The starting design is a 69-residue minibinder that rests two helices against HybE, a [NiFe]-hydrogenase assembly chaperone from Gammaproteobacteria.

Target sequence: MPETTWQRLPVELDEDDRFKRVLIEVHKEIYNQYFSDDPLINSNLGFHLHAYRRTSGWRVVLILTPWMLSRLLFPEHDPHIVIPEGWSDEERCGTDYQVLGPSLRLGWSGNYMQSHLNFHTRLGHYLLQPILMNMHNYNSPQEAFEAWNRLIRNRGENMKQMESKRPWQEEVSRRDVVPNYRG

Starting binder: MSEKNLLLYLVMAKAIELFMKEPDEEKGERLYDGSQELVEKHPKGEYLEEILKAKNADEMIAVIEKLLN

Backbone model:
Amino acid sequence: MPETTWQRLPVELDEDDRFKRVLIEVHKEIYNQYFSDDPLINSNLGFHLHAYRRTSGWRVVLILTPWMLSRLLFPEHDPHIVIPEGWSDEERCGTDYQVLGPSLRLGWSGNYMQSHLNFHTRLGHYLLQPILMNMHNYNSPQEAFEAWNRLIRNRGENMKQMESKRPWQEEVSRRDVVPNYRG
Amino acid sequence: MSEKNLLLYLVMAKAIELFMKEPDEEKGERLYDGSQELVEKHPKGEYLEEILKAKNADEMIAVIEKLLN
């Protein structure tokens, strides 16, 4: 019965285009506040969203920033995920941005990274799954997304033999990246 | 970015690099869970150079698990 409640997206972000604009705006604010002049990032990559979809009660999207390619997951209902100590909305307000919050083991599927809890005052709580983090290895957004699509294709090799789609479209159809939501 | 957050970023970036070269769910979990525990328990990061020298997931896992024991 803890008072720690998952803070979902504000209702004004229910419209997809507004959500996408605010998501980019938030990450630009994070960049300006915490990463400008940081030699560990690749500012040439900019900020990009791909593969936005709603599936199984989650809003799911890939976001590319100068410091990371990741998948973000925002629940459309209370996900009944325990919020670790220190990570309530009240505890996170006024704290510095943390690229990777606490790792959560949430019905992990597939062969990639576990979900990390994160929080932003304009977004509420969300899950972040890091995909690429050495962004100096990529000379363009297309190169980064193609590297990820190659990994997806290689892991789904028998499905690749049956498909003739462009590689970047495979992420749009992946339902196995979301936690078991309904309980 | 705090020193602990920077250390976590660098260790996790290496873990992702090695996972991407040879994807394996069980090794990925050991890399990620181990990396987070390593940074939490040893936040000064004197091991960072040894972590960055790892050439594959097995080597990095071995370093992590040695340091946690």

Along binder helix 1, Y9, M12, A13 and I16 gather around target M133, with N5 and L6 toward one end and F19 and M20 toward the other. Helix 2 brings E25, E29, Y32 and D33 against the target loop spanning R105 to Q114. All structures and changes in binding here are computed, not measured.

## Mutant 1: E29D

Binder E29, in helix 2, forms a salt bridge with target R105. Shortening it to aspartate leaves predicted affinity about the same. D29 instead lies against target N111 and hydrogen-bonds to the Y112 backbone, which may offset the lost bridge. The start remains the running best.

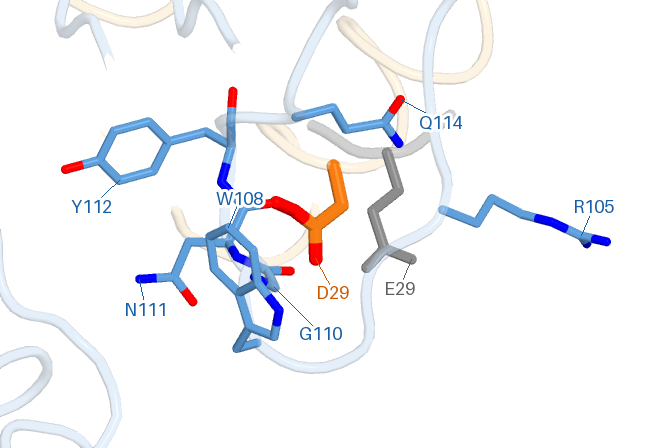
E29D near target R105, N111 and Y112, with the old side chain gray, the new one orange and target residues blue. Each close-up shows one of several predicted models, with close polar atoms joined by dashes; some don't hold up in repeat predictions, and the text doesn't count them.

## Mutant 2: A13I

Binder A13 sits against target M133 in the middle of helix 1. With isoleucine there, predicted affinity falls. No reliable bound arrangement emerges, but a plausible explanation is that a bulky, branched side chain cannot fit this close to the target.

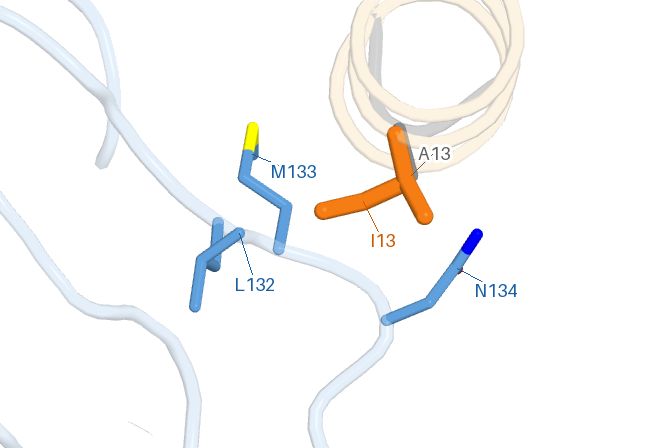
A13I overlaid on the earlier design's pose, beside target L132, M133 and N134.

## Mutant 3: L6T

Early in helix 1, binder L6 touches target L40. Threonine makes no real difference to predicted affinity. T6 has no lasting target contact, while binder Y9 picks up L40, so the leucine seems dispensable.

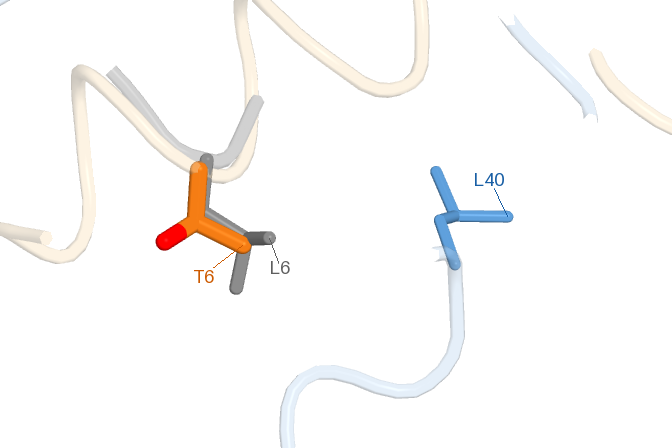
L6T beside target L40.

## Mutant 4: Y32V

The ring of binder Y32, in helix 2, lies against target M113. Predicted affinity falls on changing it to valine. The mutant cannot be placed with confidence; valine may be too short to reach the target, and it is also less suited to a helix.

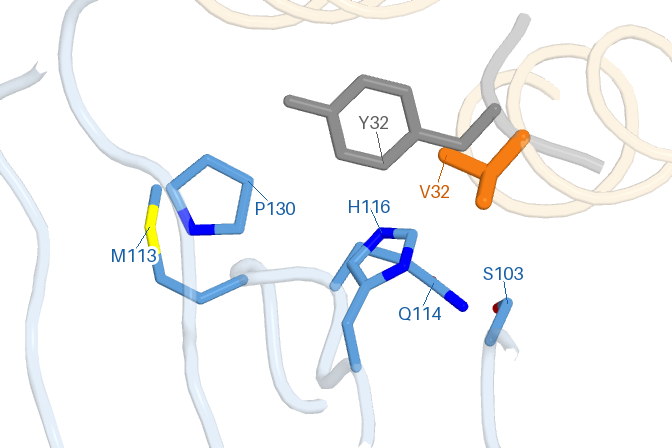
Y32V with target M113, Q114 and H116.

## Mutant 5: E17D

Binder E17, in helix 1, only grazes target N134. Aspartate leaves predicted affinity level. D17 holds no steady contact and binder Y9 gains target L40, suggesting that the glutamate's glancing touch adds little.

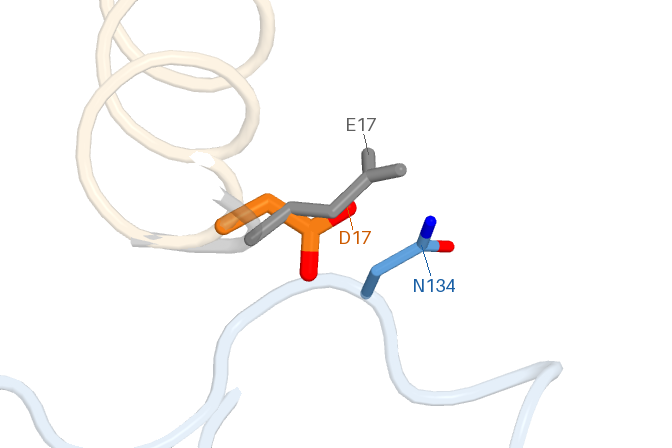
E17D next to target N134.

## Mutant 6: N5L

Near the start of helix 1, binder N5 leans on target Q98. Leucine brings a fall in predicted affinity. The bound geometry is uncertain, but since the two side chains are similar in size, the loss of the polar amide is a likely cause.

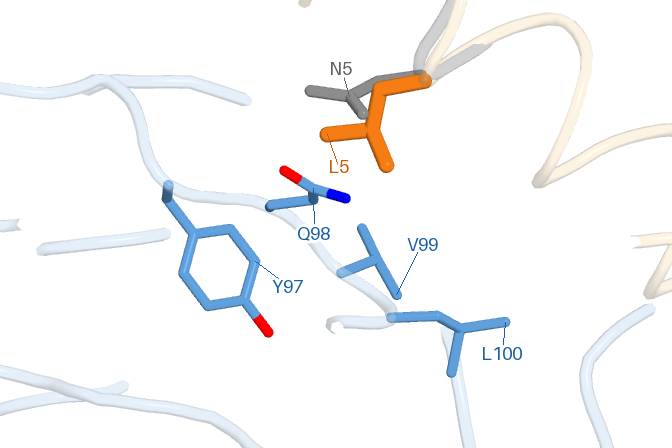
N5L overlaid on the earlier design's pose, by target Y97, Q98, V99 and L100.

## Mutant 7: L6M

Methionine now replaces binder L6, the neighbor of target L40. Predicted affinity holds steady. M6 just brushes target D38 and L40, and binder M20 gains contact with target W148. A more flexible hydrophobic chain apparently offers no advantage here.

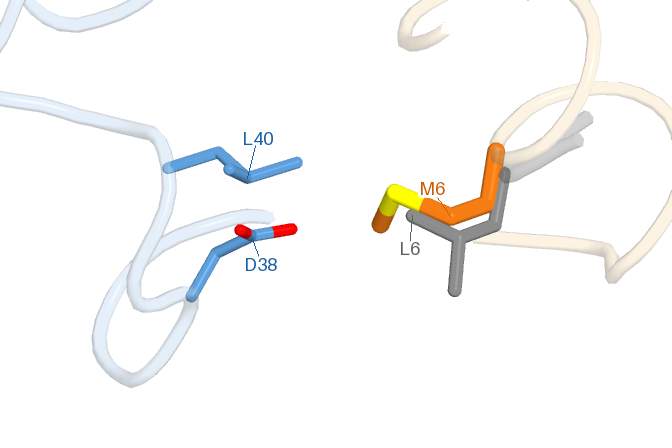
L6M with target D38 and L40.

## Mutant 8: M20L

At the far end of helix 1, binder M20 nestles against target L132 and L151. With leucine, predicted affinity is essentially unchanged. L20 keeps L151 but loses L132, so that part of the packing probably matters little.

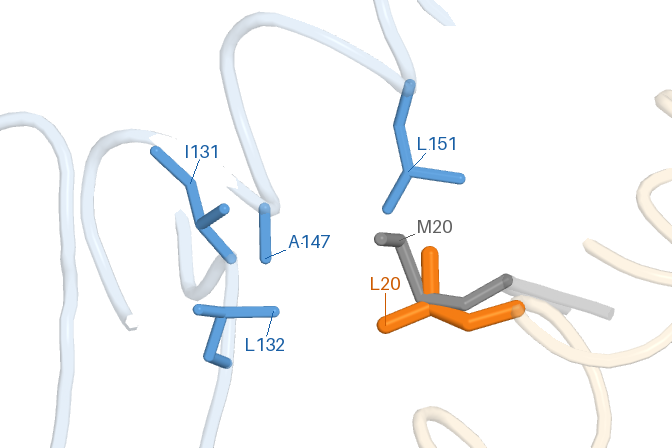
M20L among target I131, L132 and L151.

## Mutant 9: D33P

Binder D33, in helix 2, hydrogen-bonds to target Q114. When it becomes proline, predicted affinity falls. There is no dependable structure to inspect, but proline removes the carboxylate and lacks a backbone NH, so it may both forfeit the bond and distort the helix.

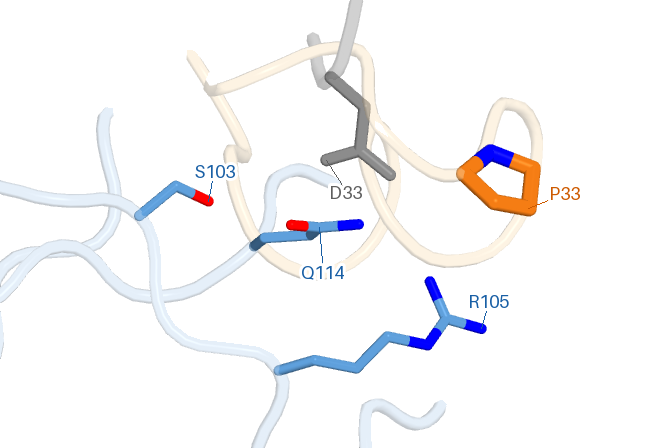
D33P overlaid on the earlier design's pose, near target S103, R105 and Q114.

## Mutant 10: N5Y

This substitution puts tyrosine in place of binder N5, which contacts target Q98. Predicted affinity falls, and the binder's placement is unresolved. Taken with N5L, this suggests that the target loop prefers a compact polar group to a hydrophobic chain or a large ring.

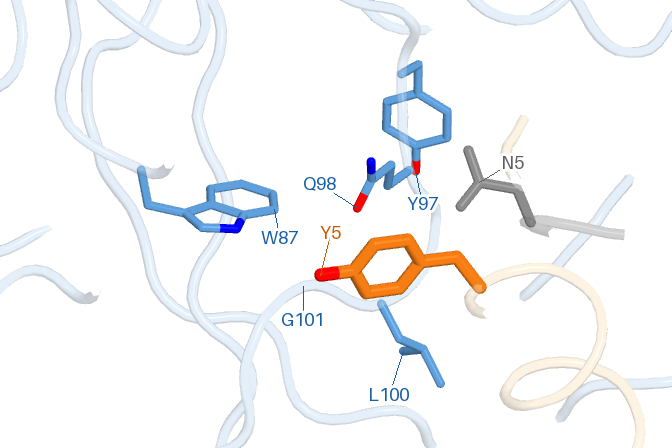
N5Y near target Y97, Q98 and L100.

## Mutant 11: F19V

Binder F19, late in helix 1, presses against target Y112. With valine in its place, predicted affinity rises sharply. The V19 backbone hydrogen-bonds to target R155. Elsewhere, binder Y9 gains target L40 and binder Y32 gains target H116, while binder M12 loses target M133.

A backbone bond does not require valine, so a likelier reason is that removing the bulky ring lets both helices settle better. F19V is carried forward as the running best.

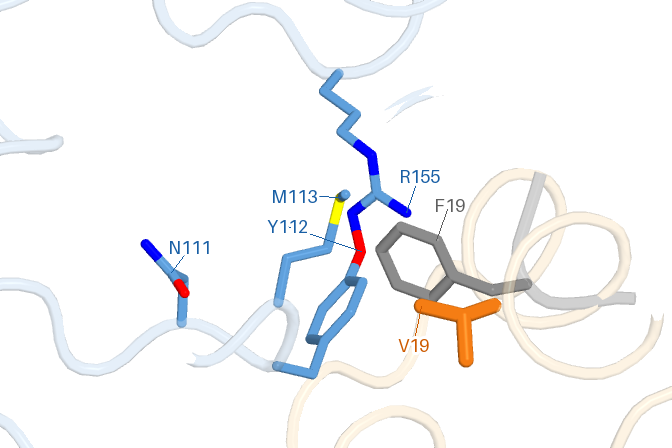
F19V with target Y112, M113 and R155.

## Mutant 12: L6R

In the running best, binder L6 has no persistent contact with the target. Substituting arginine makes predicted affinity rise. R6 forms a salt bridge with target D38 and lies along L40. Binder N5 now touches target V99 and bonds to its backbone, while the bond from binder V19 to target R155 disappears.

Threonine and methionine change little here, albeit in the starting design, so a positive charge that reaches D38 is the probable benefit. L6R joins F19V in the running best.

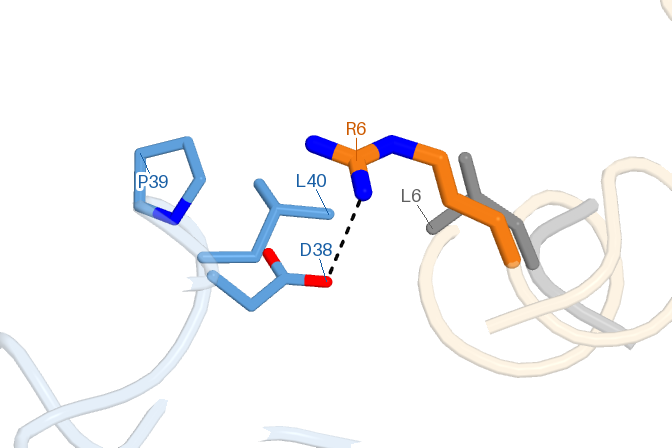
L6R beside target D38, P39 and L40.

## Mutant 13: A13S

Serine adds a hydroxyl to binder A13, which abuts target M133. Predicted affinity hardly moves. S13 keeps that contact; the binder M1 backbone gains a hydrogen bond to target D38, and binder Y9 loses touch with target V99. Set beside A13I, this implies that small size matters more than polarity. Alanine stays.

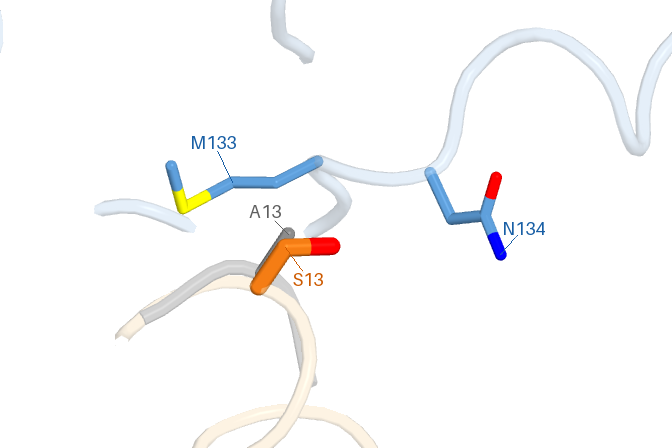
A13S against target M133 and N134.

## Mutant 14: E22R

Binder E22, in the loop between helices 1 and 2, makes only faint contact with target Y112. On reversing its charge with arginine, predicted affinity falls steeply. R22 finds no stable partner, binder N5 loses its packing against target V99, and binder Y32 loses a hydrogen bond to target H116.

The local contacts do not explain so large a drop. Altered electrostatics or a change in loop shape might be responsible.

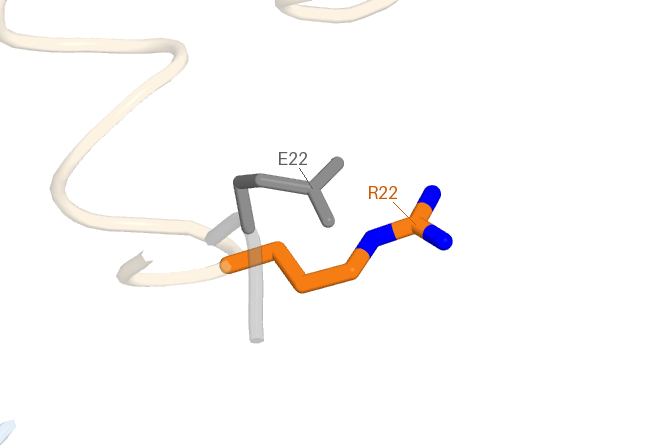
E22R, with no target residue close enough to be drawn.

## Mutant 15: M20H

Binder M20 now rests on target W148 and L151. Predicted affinity rises when histidine takes over. H20 fits against target M113 and L151 and hydrogen-bonds to the I131 backbone. The ring seems to combine packing with a polar bond that neither methionine nor leucine supplies. M20H is added to the running best.

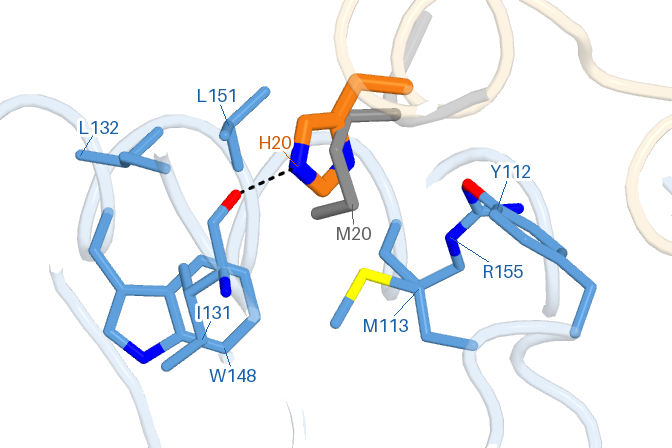
M20H among target M113, I131, W148 and L151.

## Mutant 16: E25I

At the start of helix 2, binder E25 lies against target Y112 in the running best. Isoleucine leaves predicted affinity much as it was. I25 merely skims target G110 and M159, so its hydrophobic surface probably finds little to cover. Glutamate is retained.

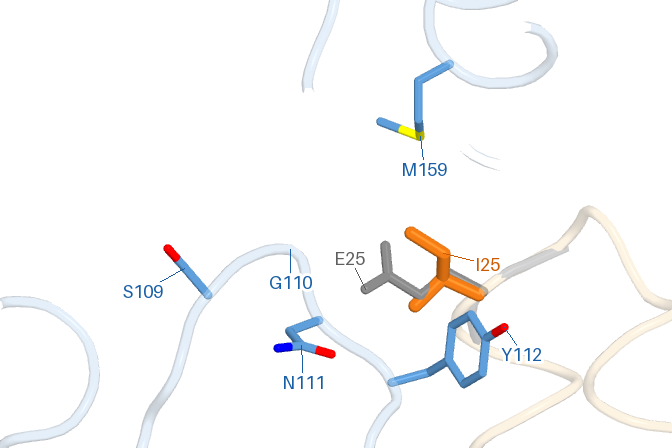
E25I near target G110, Y112 and M159.

## What HybE wants from a binder

The best design overall is F19V+L6R+M20H, with predicted affinity far above the start and a confidently modelled interface.

Final binder: MSEKNRLLYLVMAKAIELVHKEPDEEKGERLYDGSQELVEKHPKGEYLEEILKAKNADEMIAVIEKLLN

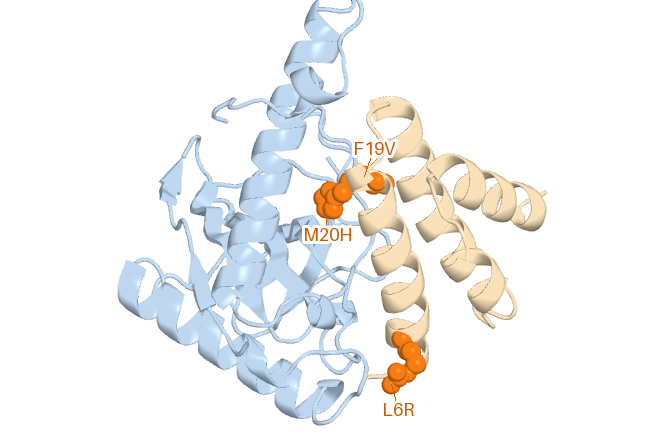
The final complex, with the target pale blue, the binder pale orange and the side chains of F19V+L6R+M20H as orange spheres.

The predictions favor a largely hydrophobic face on helix 1, where binder Y9, M12, A13 and I16 surround target M133 and Y9 also bonds to the target backbone at W67 and M133. Of these, only position 13 is varied, and it appears to need a small residue such as alanine or serine.

On either side of this core, the predictions favor polar groups with specific partners. Binder N5 bonds to the backbone of target Y97 and V99, binder R6 pairs with target D38, and binder H20 reaches the backbone of target I131. At binder position 19, beside target Y112, compact valine is strongly preferred to phenylalanine. On helix 2, the predictions support keeping aromatic Y32, which meets target Q114 and H116, and acidic D33, which engages target R105 and Q114. Binder positions 17, 25 and 29 tolerate the substitutions tried.

The binder changes to avoid, by these predictions, are leucine or tyrosine at 5, bulk at 13, arginine at 22, valine at 32 and proline at 33.